Interviewer: We have two sequences to start from, the target and an antibody Fv given as its heavy and light variable domains. The target is a holo-[acyl-carrier-protein] synthase from the Terrabacteria group: MRREAFLESAIDCKSIAYNTAVLETGVDIVEIQRVAELAQRYGERFGQRVFGPEEWQTFRGRPHSLAARFAAKEAVIKALGSPNMALHEIRVVRVPGARPEVELVGRAHQRAEELGVRRVALSISHSHEYAVAVAVLERGPGVDRS
The starting antibody, heavy chain then light chain: VH: QVQLQQSDAELVKPGASVKISCKASGYDVTLFPMHWAKQKPEQGLEWIGYISFDSGRTKYNEKFKGKATLTADKSSSTAYMQLNSLTSEDSAVYFCKRGLEGHWGQGTTLTVSS VL: DIQMTQSPASLSVSVGETVTITCRASENISDYLAWYQQKQGKSPQLLVYAASSLKDGVPSRFSGSGSGTQYSLKINSLQSEDFGSYYCQHVYRTPYTFGGGTRLEIK

Modelled complex:
Amino acid sequence: MRREAFLESAIDCKSIAYNTAVLETGVDIVEIQRVAELAQRYGERFGQRVFGPEEWQTFRGRPHSLAARFAAKEAVIKALGSPNMALHEIRVVRVPGARPEVELVGRAHQRAEELGVRRVALSISHSHEYAVAVAVLERGPGVDRS
Amino acid sequence: QVQLQQSDAELVKPGASVKISCKASGYDVTLFPMHWAKQKPEQGLEWIGYISFDSGRTKYNEKFKGKATLTADKSSSTAYMQLNSLTSEDSAVYFCKRGLEGHWGQGTTLTVSS
Amino acid sequence: DIQMTQSPASLSVSVGETVTITCRASENISDYLAWYQQKQGKSPQLLVYAASSLKDGVPSRFSGSGSGTQYSLKINSLQSEDFGSYYCQHVYRTPYTFGGGTRLEIK
Repeated sequence: MRREAFLESAIDCKSIAYNTAVLETGVDIVEIQRVAELAQRYGERFGQRVFGPEEWQTFRGRPHSLAARFAAKEAVIKALGSPNMALHEIRVVRVPGARPEVELVGRAHQRAEELGVRRVALSISHSHEYAVAVAVLERGPGVDRS
Repeated sequence: QVQLQQSDAELVKPGASVKISCKASGYDVTLFPMHWAKQKPEQGLEWIGYISFDSGRTKYNEKFKGKATLTADKSSSTAYMQLNSLTSEDSAVYFCKRGLEGHWGQGTTLTVSS
Repeated sequence: DIQMTQSPASLSVSVGETVTITCRASENISDYLAWYQQKQGKSPQLLVYAASSLKDGVPSRFSGSGSGTQYSLKINSLQSEDFGSYYCQHVYRTPYTFGGGTRLEIK
């Protein structure tokens, strides 16, 4: 579900700057039991690789929370549109009563800089069996590195 | 392109307060928290804390709790750090930086006169 | 707090030499490490992120390596513009502490 390239190519080949925001989207759905099984099988190695220290210590043993955060990280990576970043580089931060936020490090941080990302909106939901996350990022018409 | 313009150097008396500003120009203010660091002339860097432009959420190095107060104004794309009860130990160059691994401001030299 | 022990504190070398700067973390930081260069009177500039990834535009003579608690920045064939100060910083968890720095001077 990536429409950014089509919109840019359809608008103008001369690259006229209209101060227009560009939206990039990512969606991910994950089976909660599968995340729970990975966490049980690989323990700290899985936790550090996917969540990093703060998220893992807080949410290990809480499979719905782990799956939701896993889906959120995947959705954000898809919206950033680069294969060269790790899940732990997207840190999901939640303040009670507020929308989830992300904190980016490493390659994820550098990719967001390259795209000129202004905001990331993140929404997360789950059922008994699945977690789903939607990420929408807004970037300016700025730097094009394609 | 991202630029972080900090307020001018300050010369202040012990016991006073100062408010250092960091204006982000360009396009990327809300995603990346504004981080702050302290560098004394002969010493290294210390991380002070960060503030989110979007939510106003802050995190502080415990060493700077009570000393530094971080605020931000989304509409002007400006972050602020207030330093209270100044002593000579607060004389340093203070930097803002965009996110954990982003661009740095030019630095603001604070001198607390004896 | 995670303590970052950076060595050496200063180093006097000639152009063309190879330099290695090390950072030791008091606990495993899982490659959550950045290296910065700061020239006199200037702001720090990112050289390496994620322990070993080179920031775009940084010359290939710079390289980062290491894992766990032990990390290194290597500069091959030192150039005159490489003199200045170098800092590591972990980005593992707050507070995001810096190493004590390495001043690289012309011999």
Where does the antibody sit?

Designer: On a mixed patch of helix, strand and loop. The helices offer His88, Glu89, Arg107, His109, Gln110 and Glu113; the strands offer Arg91, Glu101, Glu103, Arg118 and Arg119; loop residues such as Val105 and Val117 add greasy spots. Acids and bases lie close together, so charge placement matters. I write H: and L: before antibody residues and call the others target residues; numbering runs sequentially along each chain. The structures are models, and every verdict on binding is also computed, drawn from a structure predictor's scoring of the interface rather than from a measurement.

Interviewer: Step 1 is the substitution H:p.Ser55Asp. What does the serine do?

Designer: H:Ser55, in CDR-H2, hydrogen-bonds to target Glu101. With aspartate there, computed binding goes down sharply, and the working design stays as it is. The model no longer places the new side chain with any confidence. A likely reason is charge: an acid now faces an acid.

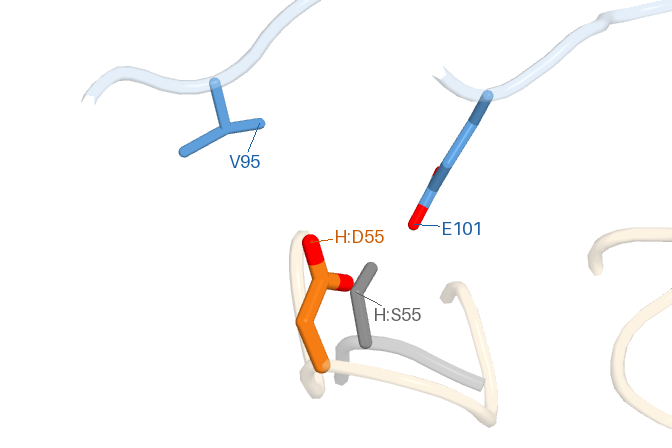
H:p.Ser55Asp laid onto the earlier pose, with the old side chain gray, the new one orange, and target Val95 and Glu101 blue. Each close-up shows one of several predicted models, with close polar atoms joined by dashes; the description keeps to bonds found in a majority of the models.

Interviewer: Step 2 moves to CDR-H1, with H:p.Phe32Tyr.

Designer: H:Phe32 lies against target His109. The tyrosine version is predicted to bind much worse, so phenylalanine stays. Again the model offers no trustworthy placement. Tyrosine differs only by a hydroxyl, so the added polarity may be what this spot resists.

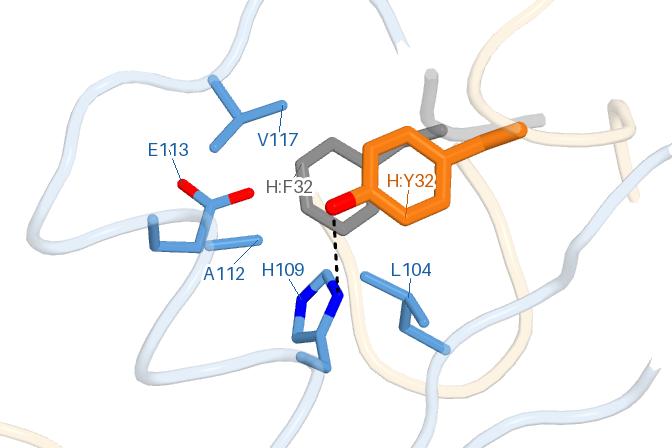
H:p.Phe32Tyr near target Leu104, His109, Ala112, Glu113 and Val117.

Interviewer: Step 3 is on the light chain, L:p.Tyr96Trp in CDR-L3.

Designer: L:Tyr96 hydrogen-bonds to target Arg91. Tryptophan is predicted to bind worse, and it is not kept. Its position in the model is unreliable, so there are no new contacts to read. Tryptophan is bulkier and lacks the hydroxyl, and either could plausibly hurt.

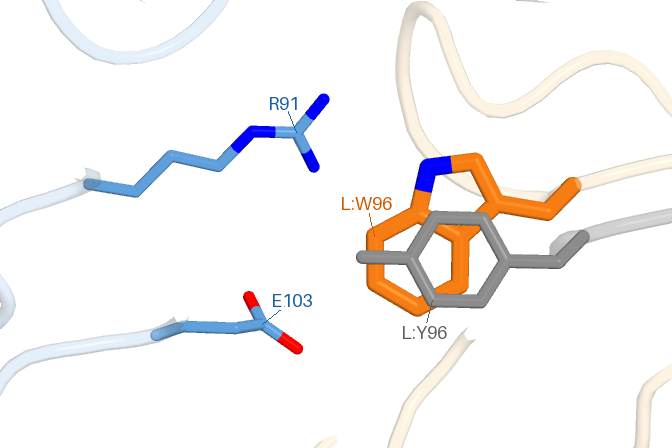
L:p.Tyr96Trp with target Arg91 and Glu103.

Interviewer: Step 4 returns to CDR-H2 with H:p.Asp54Gln.

Designer: H:Asp54 has a divided role: it forms a salt bridge with target Arg99 but also sits near target Glu101, a like charge. Computed binding goes up with glutamine, which joins the working design. The Arg99 bridge is gone, and H:Gln54 now rests against Glu101, while H:Asp28 gains contact with target Arg118. Relief from the acid-acid clash probably outweighs the lost bridge.

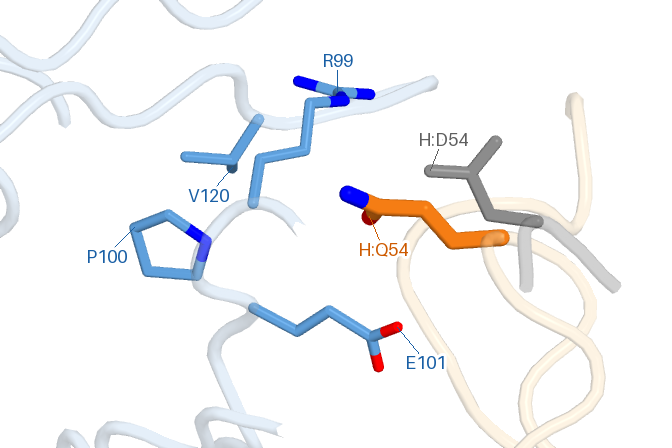
H:p.Asp54Gln with target Arg99, Pro100, Glu101 and Val120.

Interviewer: Step 5 is H:p.Glu101Asn, in CDR-H3.

Designer: The side chain of H:Glu101 hydrogen-bonds to the backbone of target Gly106. Asparagine is predicted to bind worse, so the glutamate remains. Yet the Gly106 bond survives. The losses are elsewhere: H:Leu31 drops a backbone pairing with target Arg118, and L:Lys55 its hydrogen bond to target Gln110. The contacts at the substituted position don't explain the result.

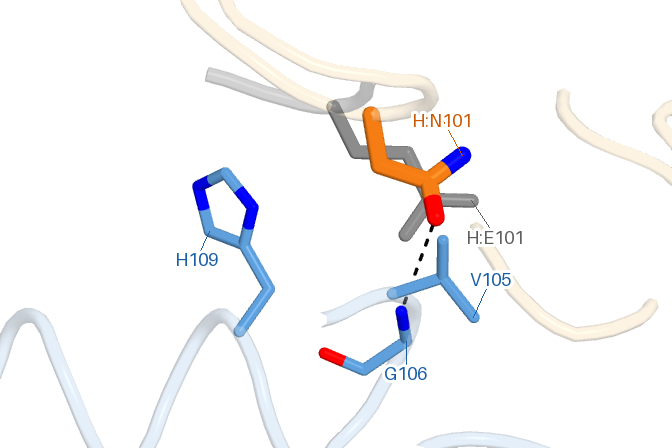
H:p.Glu101Asn with target Val105, Gly106 and His109.

Interviewer: Step 6 is L:p.Tyr49Glu, a framework position.

Designer: L:Tyr49 spreads over target Gly106, Arg107 and Gln110. Glutamate sends computed binding steeply down and is dropped. The model cannot settle the new side chain, despite an arginine nearby. The loss of a broad aromatic surface is the likeliest cause.

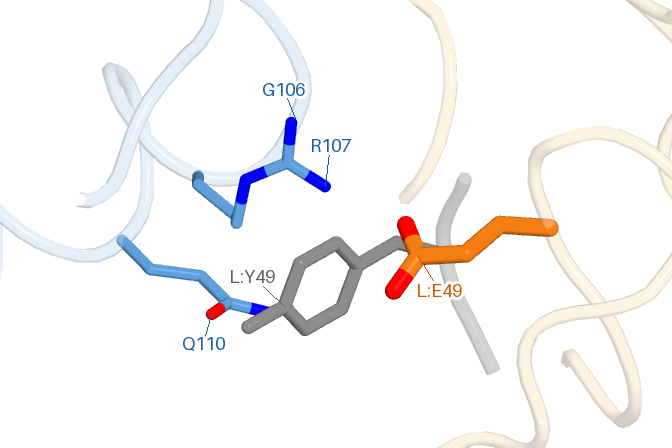
L:p.Tyr49Glu with target Gly106, Arg107 and Gln110.

Interviewer: Step 7 also replaces a tyrosine with an acid: L:p.Tyr32Asp, in CDR-L1.

Designer: L:Tyr32 packs against target Pro53, His88, Arg91 and Val105, and hydrogen-bonds to His88. Here the aspartate is predicted to bind far better, and it enters the working design. It keeps the His88 bond and adds a salt bridge with Arg91, though target Glu89 is an unfavorable like charge nearby. L:Tyr96 loses its bond to Arg91, while the backbone of L:Tyr92 gains one. Pairing an acid with Arg91 is the probable benefit.

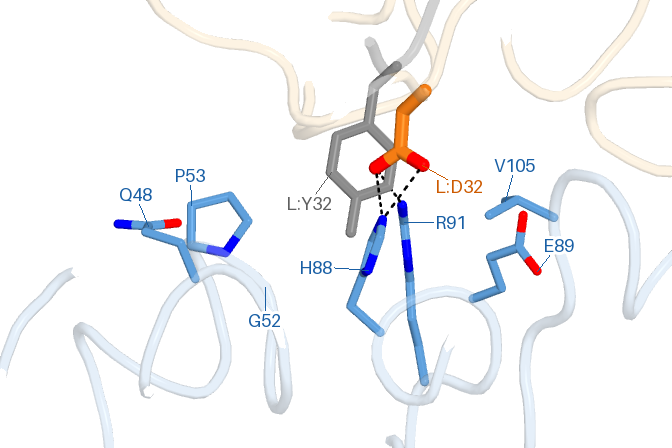
L:p.Tyr32Asp with target Gln48, Gly52, Pro53, His88, Glu89, Arg91 and Val105.

Interviewer: Step 8 tries H:p.Phe32Tyr again, on this new background.

Designer: H:Phe32 now touches target Glu113 as well as His109. Tyrosine is still predicted to bind worse, so phenylalanine stays. This time the pose is readable: H:Tyr32 keeps His109 and hydrogen-bonds to Glu113. Meanwhile H:Arg57 loses its salt bridge with target Glu101, and H:Leu31 its backbone pairing with Arg118. The new hydrogen bond apparently doesn't repay the cost of a more polar side chain.

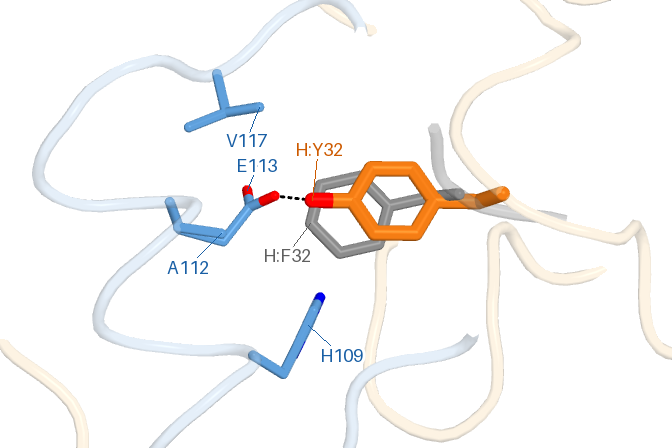
H:p.Phe32Tyr on the updated design, with target His109, Ala112, Glu113 and Val117.

Interviewer: Step 9 is H:p.Thr30Asp, two residues earlier in CDR-H1.

Designer: H:Thr30 packs on target Arg119. Computed binding goes up with aspartate, and the working design takes it on. H:Asp30 still packs on Arg119 but now forms a salt bridge with it too, and pairs backbone to backbone with target Arg118. An acid facing a basic stretch is the natural explanation.

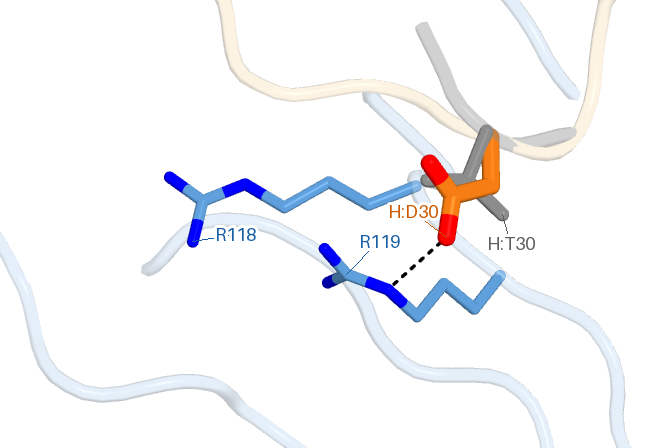
H:p.Thr30Asp with target Arg118 and Arg119.

Interviewer: Step 10 puts H:p.Phe32Tyr on top of that.

Designer: H:Phe32 now reaches target His109, Ala112 and Glu113. The tyrosine is once more predicted to bind worse and is left out. It hydrogen-bonds to Glu113 but gives up Ala112, and H:Asp30 loses its backbone pairing with Arg118. As before, the nonpolar ring seems to suit this spot better.

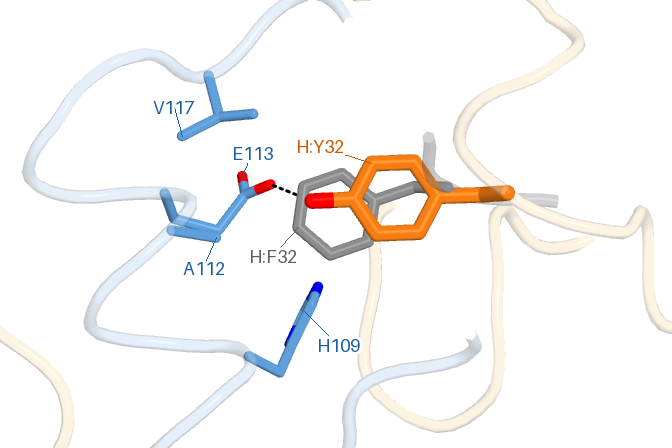
H:p.Phe32Tyr beside H:Asp30's background, with target His109, Ala112, Glu113 and Val117.

Interviewer: Step 11 is H:p.Ser55Leu, a greasy side chain where step 1 placed a charged one.

Designer: H:Ser55 still holds its hydrogen bond to target Glu101. With leucine, computed binding falls a long way, and serine is retained. H:Leu55 packs on target Val95, Ala98 and Glu101, but the hydrogen bond is gone, and H:Asp30 loses its backbone pairing with Arg118. Leucine cannot replace the polar contact with Glu101, which probably matters more than the added packing.

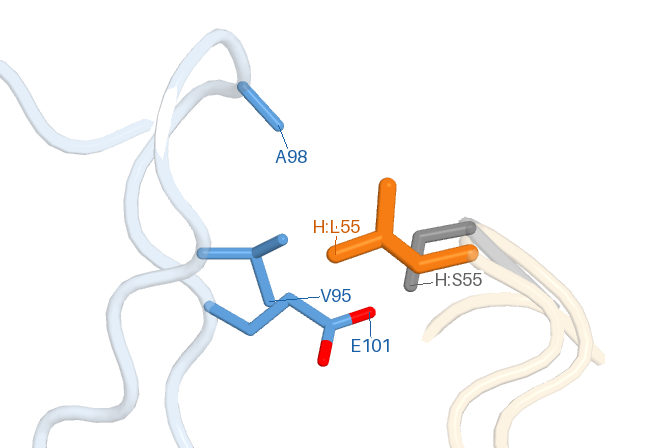
H:p.Ser55Leu with target Val95, Ala98 and Glu101.

Interviewer: Step 12 revisits H:p.Glu101Asn.

Designer: H:Glu101 now does more: its side chain bonds to the Gly106 backbone, its own backbone bonds to target His109 and Gln110, and it packs on His109. Computed binding barely moves this time, and the working design is unchanged. Asparagine keeps the Gly106 bond and the His109 packing but loses the backbone bonds, while H:Leu100 gains contact with target Val105. The retained side-chain bond may be why so little shifts.

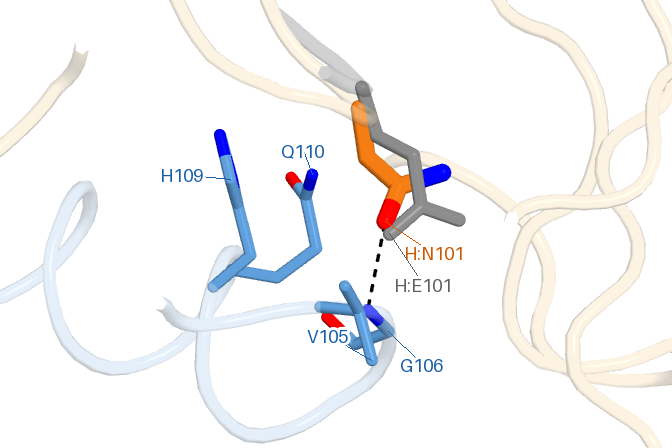
H:p.Glu101Asn on the updated design, with target Val105, Gly106, His109 and Gln110.

Interviewer: Step 13 is L:p.Ser30Leu, in CDR-L1.

Designer: L:Ser30 only grazes target His88. Predicted binding is about level, so serine stays. H:Leu30 would be the wrong chain to picture: it is L:Leu30 that packs on target Gln48, Arg49 and His88. Those are largely polar neighbors, which may limit what a greasy side chain earns.

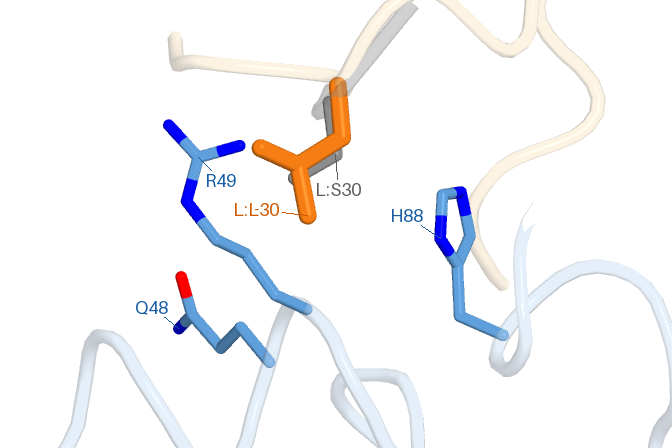
L:p.Ser30Leu with target Gln48, Arg49 and His88.

Interviewer: Step 14 is H:p.Gly102Arg, at the end of CDR-H3.

Designer: H:Gly102 has only marginal contact with target His109 and Glu113. Arginine is predicted to bind worse and is not adopted, even though it hydrogen-bonds to Gln110 and the Gly106 backbone and packs on His109. In exchange, H:Phe32 loses Ala112, and H:Glu101 loses its packing on His109 and its backbone bond to Gln110. A side chain this large may disturb its neighbors.

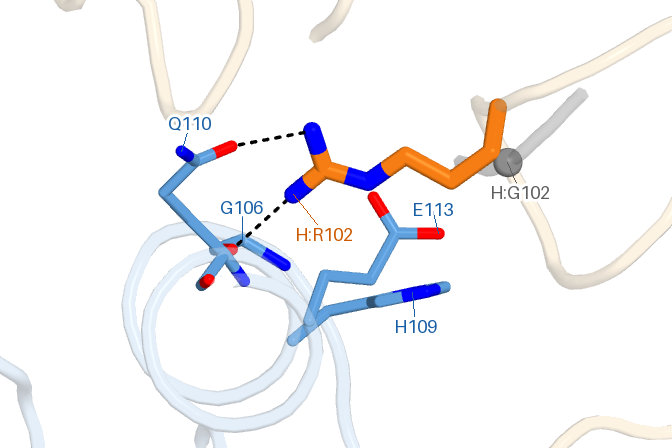
H:p.Gly102Arg with target Gly106, His109, Gln110 and Glu113.

Interviewer: Step 15 is L:p.Tyr92Asp, in CDR-L3.

Designer: L:Tyr92 hydrogen-bonds to target Gln48, packs on Pro53, and bonds through its backbone to Arg91. The aspartate leaves computed binding essentially unchanged, and tyrosine stays. Only the Gln48 bond is lost at this position; the Pro53 and Arg91 contacts persist, which may explain the small effect.

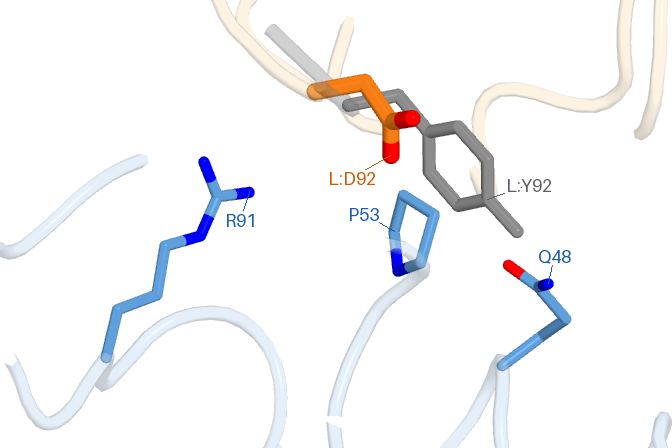
L:p.Tyr92Asp with target Gln48, Pro53 and Arg91.

Interviewer: Where does that leave the working design?

Designer: The best design carries H:p.Thr30Asp/H:p.Asp54Gln/L:p.Tyr32Asp and is predicted to bind far better than the start. Its sequence, heavy chain then light chain: VH: QVQLQQSDAELVKPGASVKISCKASGYDVDLFPMHWAKQKPEQGLEWIGYISFQSGRTKYNEKFKGKATLTADKSSSTAYMQLNSLTSEDSAVYFCKRGLEGHWGQGTTLTVSS VL: DIQMTQSPASLSVSVGETVTITCRASENISDDLAWYQQKQGKSPQLLVYAASSLKDGVPSRFSGSGSGTQYSLKINSLQSEDFGSYYCQHVYRTPYTFGGGTRLEIK

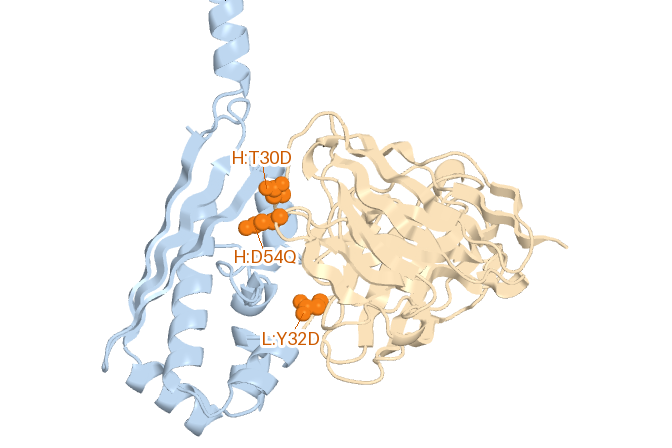
The whole complex, target pale blue and antibody pale orange, with the side chains that differ from the start as orange spheres.

Interviewer: So what does this target want from a binder?

Designer: The predictions favor acids where the target is basic: H:Asp30 against Arg119 and L:Asp32 against Arg91. Near Glu101 they favor neutral polar side chains, glutamine at H:54 and serine at H:55, where both an acid and a leucine fare badly. H:32 wants phenylalanine; tyrosine loses on every background tried. L:49 wants its tyrosine rather than an acid, and L:96 favored tyrosine over tryptophan, though that was tested only before L:Asp32 arrived. H:102 is better left as glycine than filled with arginine. H:101 is less certain, since asparagine hurts early and is neutral later, while L:30 and L:92 tolerate the changes tried. Above all, avoid placing acids beside Glu101, and don't assume that an added contact means better predicted binding.